A nanobody against a Flavobacteriaceae protein, change by change

We start with a nanobody of 118 residues, sitting against strands and loops of its target, a pyrroline-5-carboxylate reductase catalytic N-terminal domain-containing protein from Flavobacteriaceae. Every complex here is a computed model, and every binding outcome is a prediction from such models rather than a measurement.

The target sequence is MMTPKTMAILGDTGKFSPAMLEILARLDLRLLFVSEDEALKKELKKELRDLKTIGEIDFTGCEREGCWEADIIVLYKPDANRSSHMERIKEVATQKIVLVISDEIGPQEIGGLKKLLPNSMVVQVAFSTQQKNIKVCSEDIKVKAEVKRLFEPSGIQIN

The starting nanobody is QVQLQESGGGLVQPGGSLRLSCAASGSISGIHFMGWYRQVPGKERELVATIDNDGLIYFADSARGRFTISRGNAKNTVYLQMNNLKPEDTAVYYCWSGPDVGFDDVTWGQGTQVTVSS

Numbering runs sequentially along each chain, without an antibody scheme. The binder's Phe33 and Tyr58 rest against target Ile105 and Lys135, and that lysine also pairs with binder His32 and Asp100. Around target Pro107 gather Trp96, Phe103 and Val106 of CDR3, with Tyr37 and Trp108 of the framework. This design is our first lead, and each variant is built from the current lead and compared with it.

The first variant, p.Thr50Gly/p.Phe59Val in CDR2, is expected to hurt. In the lead, Thr50 hydrogen-bonds to the backbone of target Ile105, while Phe59 only grazes the target. Glycine has no hydroxyl to make that bond, a plausible cost, but the variant has no reliable pose to inspect.

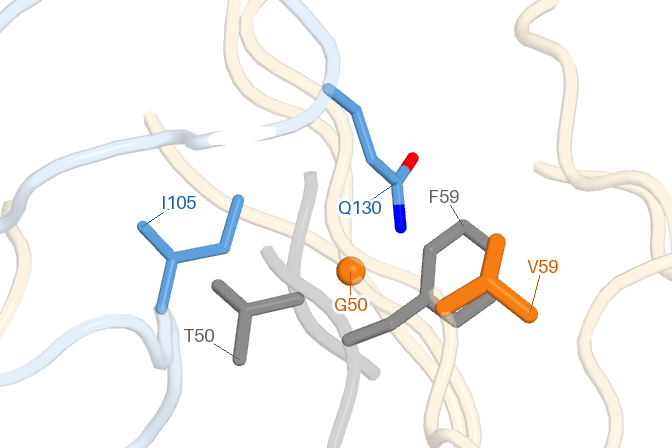
The p.Thr50Gly/p.Phe59Val changes, with old side chains in gray, new ones in orange, and target Ile105 and Gln130 in blue. Dashes in these pictures mark polar contacts in a single prediction; the text follows the consensus of the predictions, so the two can differ.

With p.Ile57Thr/p.Gly102Arg, the modelled interaction gets much stronger. In CDR2, Ile57 offers only a backbone hydrogen bond to target Gln131. Threonine keeps it, adds another to target Ser128, and bonds through its side chain to target Gln130 and Gln131, so a small hydroxyl seems to suit this polar loop. In CDR3, Arg102 gives up glycine's backbone bond to target Glu139. The contacts point to threonine, though neither change is tested alone. We carry both forward.

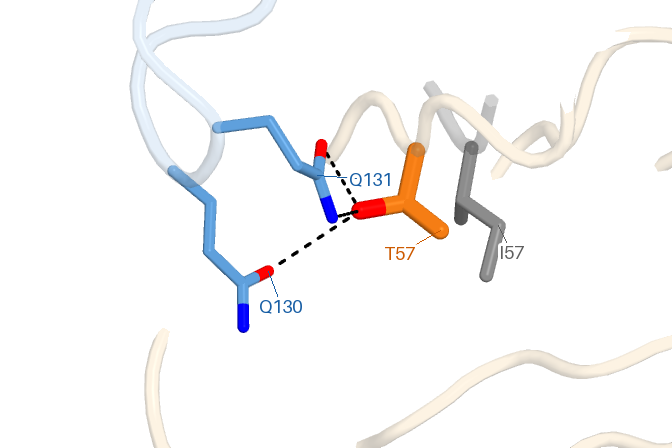
The p.Ile57Thr change beside target Gln130 and Gln131.

In CDR3, p.Asp100Glu/p.Val101Gly is expected to reduce affinity. Asp100 lies against target Cys137, whereas the longer glutamate forms salt bridges with target Lys135 and Lys144. But glycine gives up most of valine's packing along target Cys137 to Glu139, and binder Asp54 loses its bridge to Lys135. Those losses may outweigh the gains.

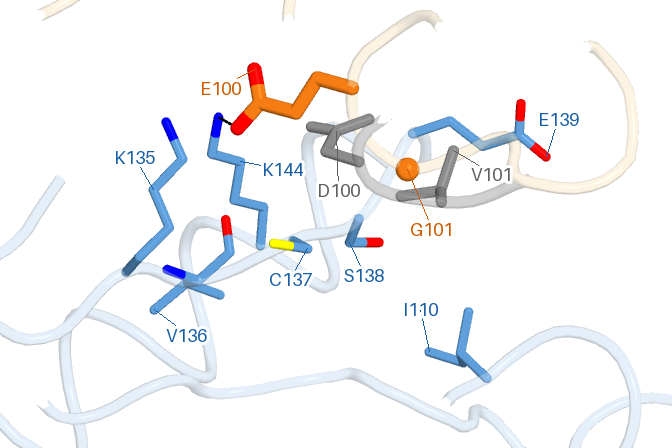
The p.Asp100Glu/p.Val101Gly changes near target Lys135 to Glu139 and Lys144.

Next, p.His32Asp/p.Leu56Thr is expected to hurt badly. His32 in CDR1 has no stable contact in the current lead, while Leu56 in CDR2 lies against target Gln131 and Asn133. The variant cannot be placed with confidence, so contacts cannot tell us which change matters.

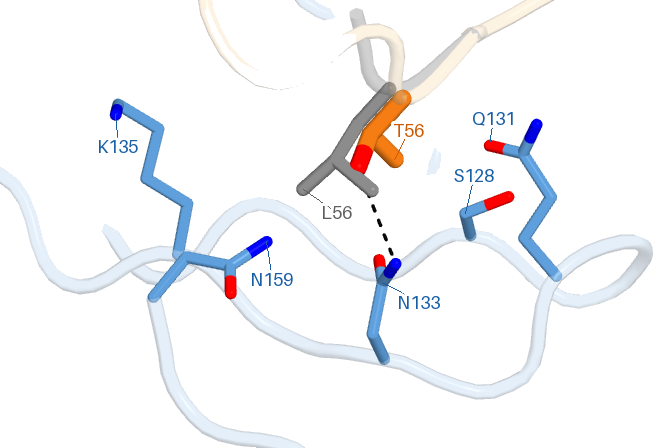
The p.Leu56Thr change with target Gln131, Asn133 and Asn159.

The modelled interaction gets weaker with p.Phe59Tyr/p.Val101Leu. Tyr59 settles against target Gln130, which phenylalanine only brushes. Leu101 keeps target Cys137 but trades Ser138 and Glu139 for Gln124, and binder Phe33 loses its packing on target Lys135 and Cys137. The larger leucine may disturb its neighbours' fit.

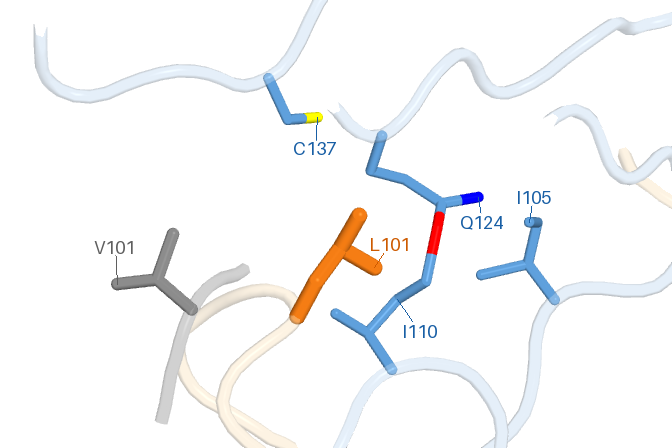
The p.Val101Leu change near target Gln124 and Cys137, with the old binder laid onto the new pose.

For p.Phe33His/p.Phe59Trp, we expect a large reduction in affinity. Phe33 in CDR1 spans target Ile105, Lys135 and Cys137, and a smaller, polar ring may cover them poorly. Tryptophan, meanwhile, adds bulk at the rim. No dependable pose emerges to check either idea.

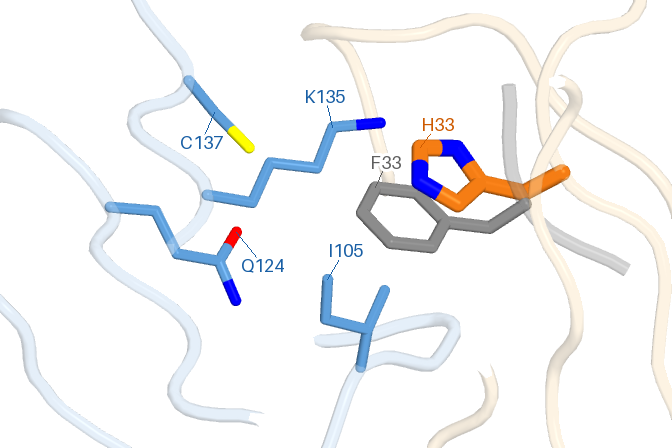
The p.Phe33His change among target Ile105, Gln124, Lys135 and Cys137.

The variant p.Leu56His/p.Phe103Trp makes the modelled interaction much weaker. Binder Phe103 fits against target Gly106, Pro107, Ile110 and Gln124, where tryptophan may be too large, and histidine replaces the nonpolar packing surface of Leu56. The new pose is uncertain, and either change could be responsible.

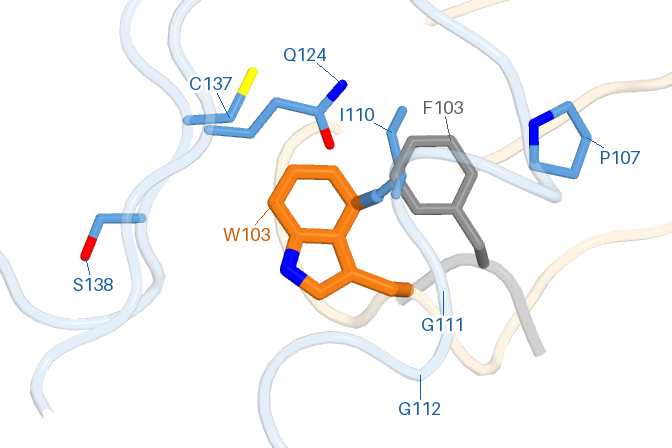
The p.Phe103Trp change near target Pro107, Ile110 and Gln124.

Now take p.Phe33Leu/p.Asn53Leu, which is expected to hurt greatly. It removes both the aromatic ring over target Ile105 and the CDR2 amide that hydrogen-bonds to target Lys135. Both old residues touch that lysine, so its surroundings may suffer, though the model settles on no clear arrangement.

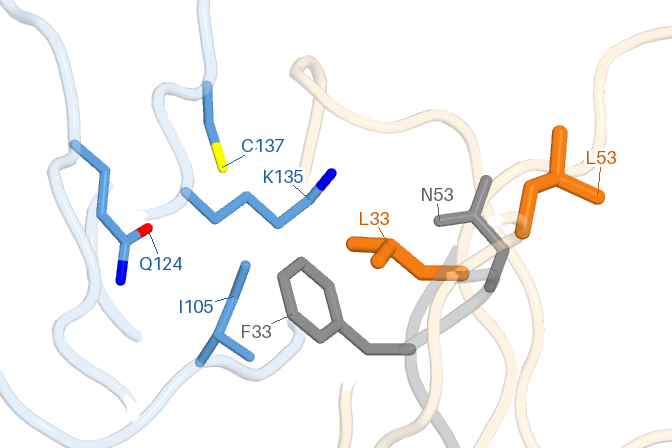
The p.Phe33Leu/p.Asn53Leu changes with target Ile105, Lys135 and Cys137.

With p.Thr57Asp/p.Val106Phe, predicted affinity falls sharply. A charged aspartate cannot donate a hydrogen bond as Thr57 can beside the target's glutamines, and phenylalanine may crowd target Pro107 where binder Val106 fits. These remain guesses, as the variant has no trustworthy pose.

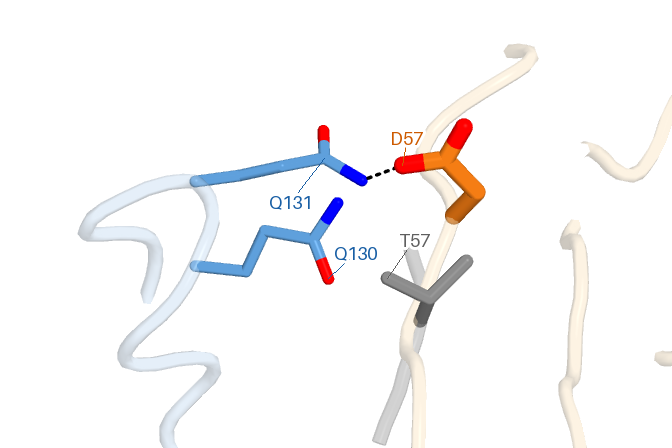
The p.Thr57Asp change beside target Gln130 and Gln131.

The pair p.Asn53Glu/p.Val106Ile is expected to reduce affinity substantially. Binder position 53 turns its hydrogen bond with target Lys135 into a salt bridge, and Ile106 meets target Pro107 as valine does. Binder Phe33 loses touch with target Cys137, but the contacts do not really explain so large a drop.

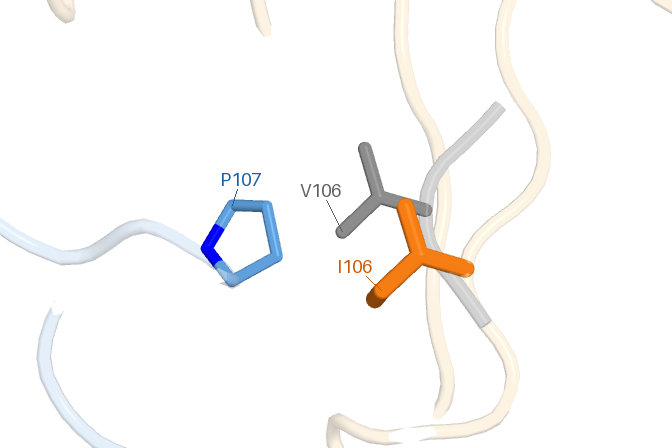
The p.Val106Ile change against target Pro107.

On its own, p.His32Asp is expected to enhance affinity. Where histidine has no lasting partner, aspartate forms a salt bridge with target Lys135, apparently worth more than the hydrogen bond that binder Asn53 loses there. This becomes the current lead. It also implicates Thr56, at least in that setting, in the earlier result for p.His32Asp/p.Leu56Thr.

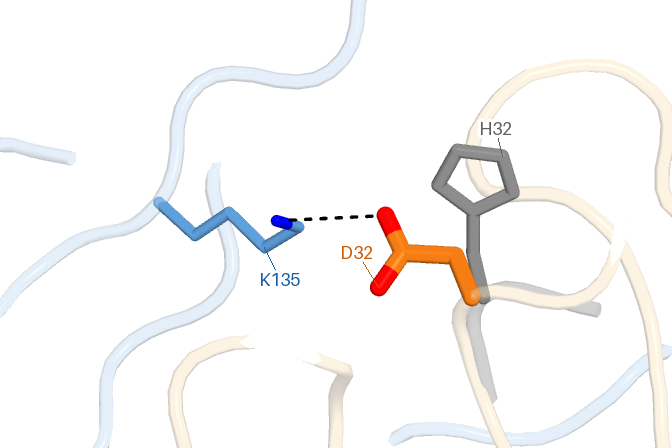
The p.His32Asp change beside target Lys135.

With p.Leu56His/p.Trp96Asn, the modelled interaction gets far weaker. Trp96 in CDR3 lays a broad ring over target Gly106 and Pro107, which a small amide is unlikely to replace. Histidine at binder position 56 is also suspect again. Without a credible pose, we cannot divide the blame.

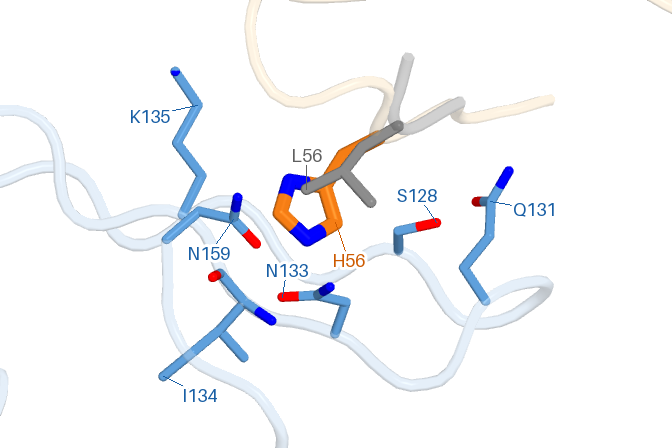
The p.Leu56His change near target Gln131, Asn133 and Asn159, with the variant laid onto the earlier design's pose.

In CDR3, p.Asp100Glu/p.Phe103Val is expected to help. Glu100 keeps aspartate's contact with target Cys137, and now also lies along Lys135, hydrogen-bonds to the Ser138 backbone and forms a salt bridge with Lys144. Binder Val103 touches target Gly111 in place of Pro107, Ile110 and Gln124. Glutamate's reach may pay off here because binder Val101 is retained, or because the smaller residue at 103 lets the loop settle. Both changes join the current lead.

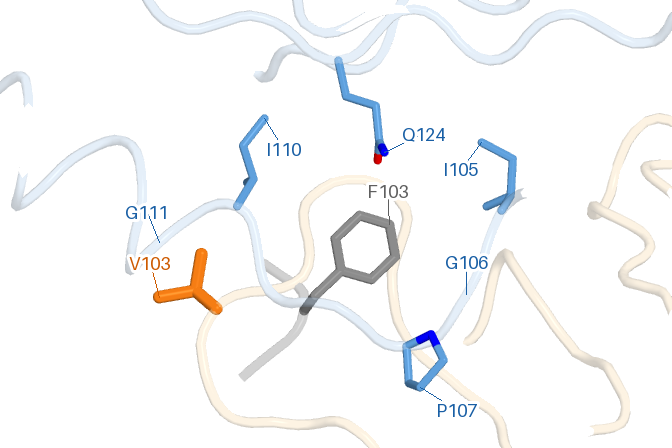
The p.Phe103Val change near target Pro107, Ile110, Gly111 and Gln124.

A large loss of affinity is expected from p.Leu56Phe/p.Arg102Gly. In the current lead, Arg102 hydrogen-bonds to target Gln124 and the Gly106 backbone, and glycine forfeits those bonds. Phe56 exchanges target Gln131 and Asn159 for strand residues including Ala126 and Lys135. Binder Tyr58 and Asp54 lose their respective contacts with those residues, so the new ring may be displacing them.

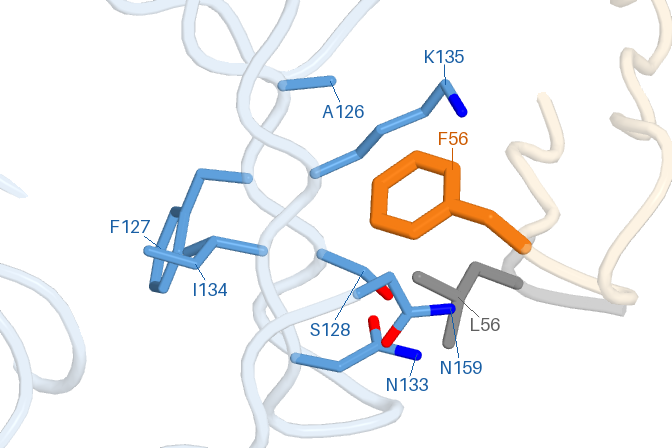
The p.Leu56Phe change near target Ala126, Ser128, Asn133 and Lys135.

The variant p.Asn53Ser/p.Leu56Thr leaves the modelled interaction essentially unchanged. Binder position 53 now has little contact with either side chain. Thr56 replaces leucine's packing with a hydrogen bond to target Asn133, perhaps a fair exchange here, although binder Gly55 loses its backbone bond to target Gln131. We keep the current lead.

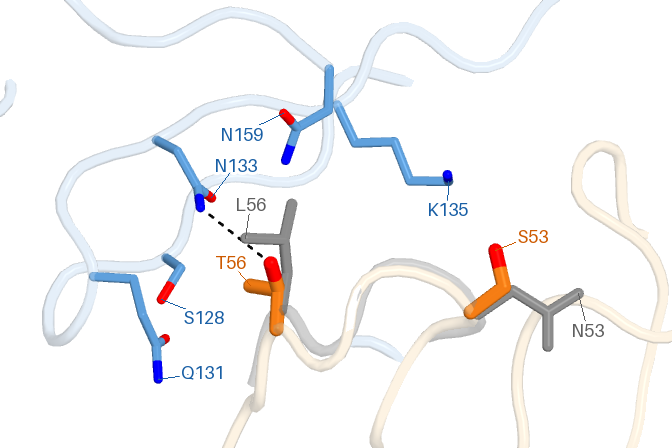
The p.Asn53Ser/p.Leu56Thr changes with target Gln131, Asn133 and Lys135.

The combination p.Leu56Thr/p.Gly98Ala is expected to hurt considerably. Thr56 hydrogen-bonds to target Asn133 and Asn159, but binder Gly55 and Thr57 lose their backbone bonds to target Gln131, and binder Glu100 its bond to target Ser138. Position 98 in CDR3 has no consistent contact before or after. Since the previous variant tolerates threonine, the added methyl may act indirectly, through loop shape.

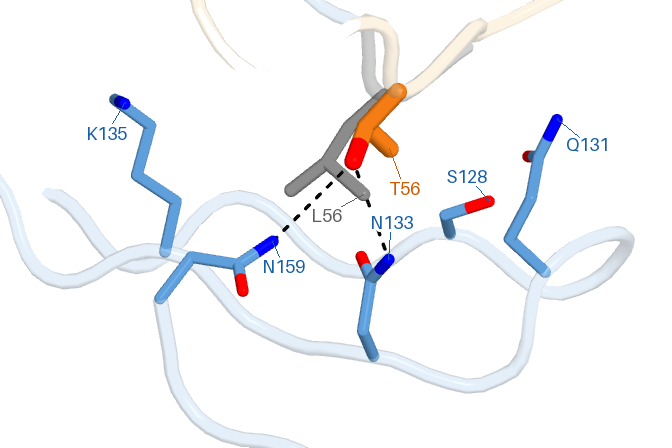
The p.Leu56Thr change among target Ser128, Gln131, Asn133 and Asn159.

For p.Gly98Ala/p.Val101Gly, the modelled interaction is much weaker. Gly101 only skims target Ser138 and Glu139, where valine packs, and the whole pose shifts, costing CDR2 backbone bonds to target Ser128 and Gln131. Ala98 still has no firm partner. Altered CDR3 shape is again plausible, though neither change is isolated.

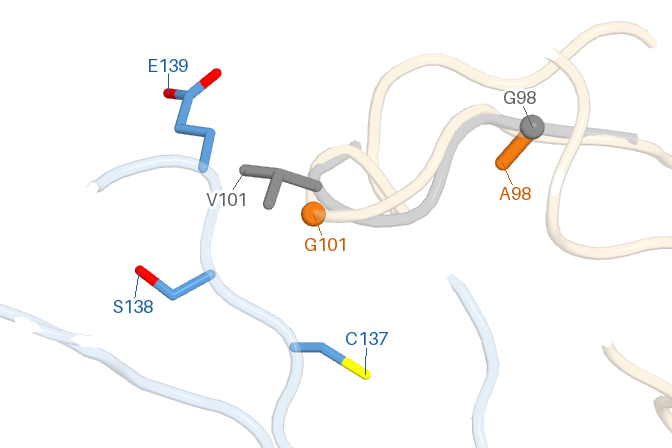
The p.Gly98Ala/p.Val101Gly changes near target Cys137 to Glu139, with the old binder laid onto the new pose.

We expect p.Gly55Asp/p.Glu100Ser to reduce affinity markedly. In CDR2, Asp55 preserves glycine's backbone bond to target Gln131. Ser100, short and uncharged, holds none of glutamate's contacts, and binder Asp32 also loses its bridge to target Lys135. That makes serine the likelier cause, without clearing Asp55.

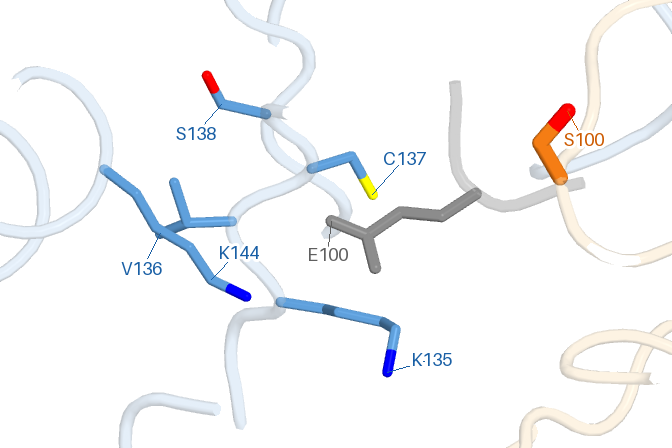
The p.Glu100Ser change near target Lys135, Cys137, Ser138 and Lys144.

The best design overall is therefore p.His32Asp/p.Ile57Thr/p.Asp100Glu/p.Gly102Arg/p.Phe103Val. It is predicted to bind much more strongly than the start, and its interface is modelled with confidence.

Its sequence is QVQLQESGGGLVQPGGSLRLSCAASGSISGIDFMGWYRQVPGKERELVATIDNDGLTYFADSARGRFTISRGNAKNTVYLQMNNLKPEDTAVYYCWSGPEVRVDDVTWGQGTQVTVSS

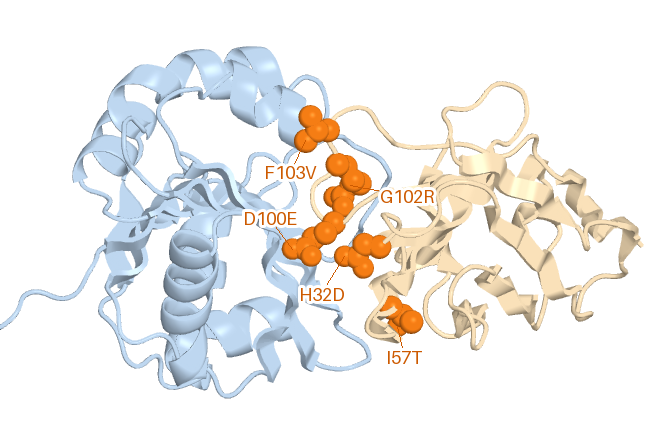
The whole final complex, with the target in pale blue, the binder in pale orange, and side chains that differ from the start as orange spheres.

So what does this target want? The predictions favor well-placed acids around its lysines, with binder Asp32 and Asp54 at target Lys135, and the longer Glu100 reaching target Lys144. They favor a small hydroxyl at binder position 57 for the target's Gln130 and Gln131, and a long hydrogen-bond donor at 102 for its Gln124 and Gly106 backbone. They also favor keeping the nonpolar contacts: binder Phe33 and Tyr58 over target Ile105, with Thr50 bonding to its backbone, binder Trp96 and Val106 on target Pro107, and binder Val101 against target Ser138 and Glu139.

On the binder, the predictions argue against rings at 56, where leucine serves and threonine is only sometimes tolerated. They also discourage replacing Phe33, Trp96, Gly98 or Val101, and enlarging 103 or 106. Most of these warnings come from paired changes, so they are tentative for any single position. And a new salt bridge is no guarantee of higher predicted affinity, since it seems to help only when the surrounding fit holds.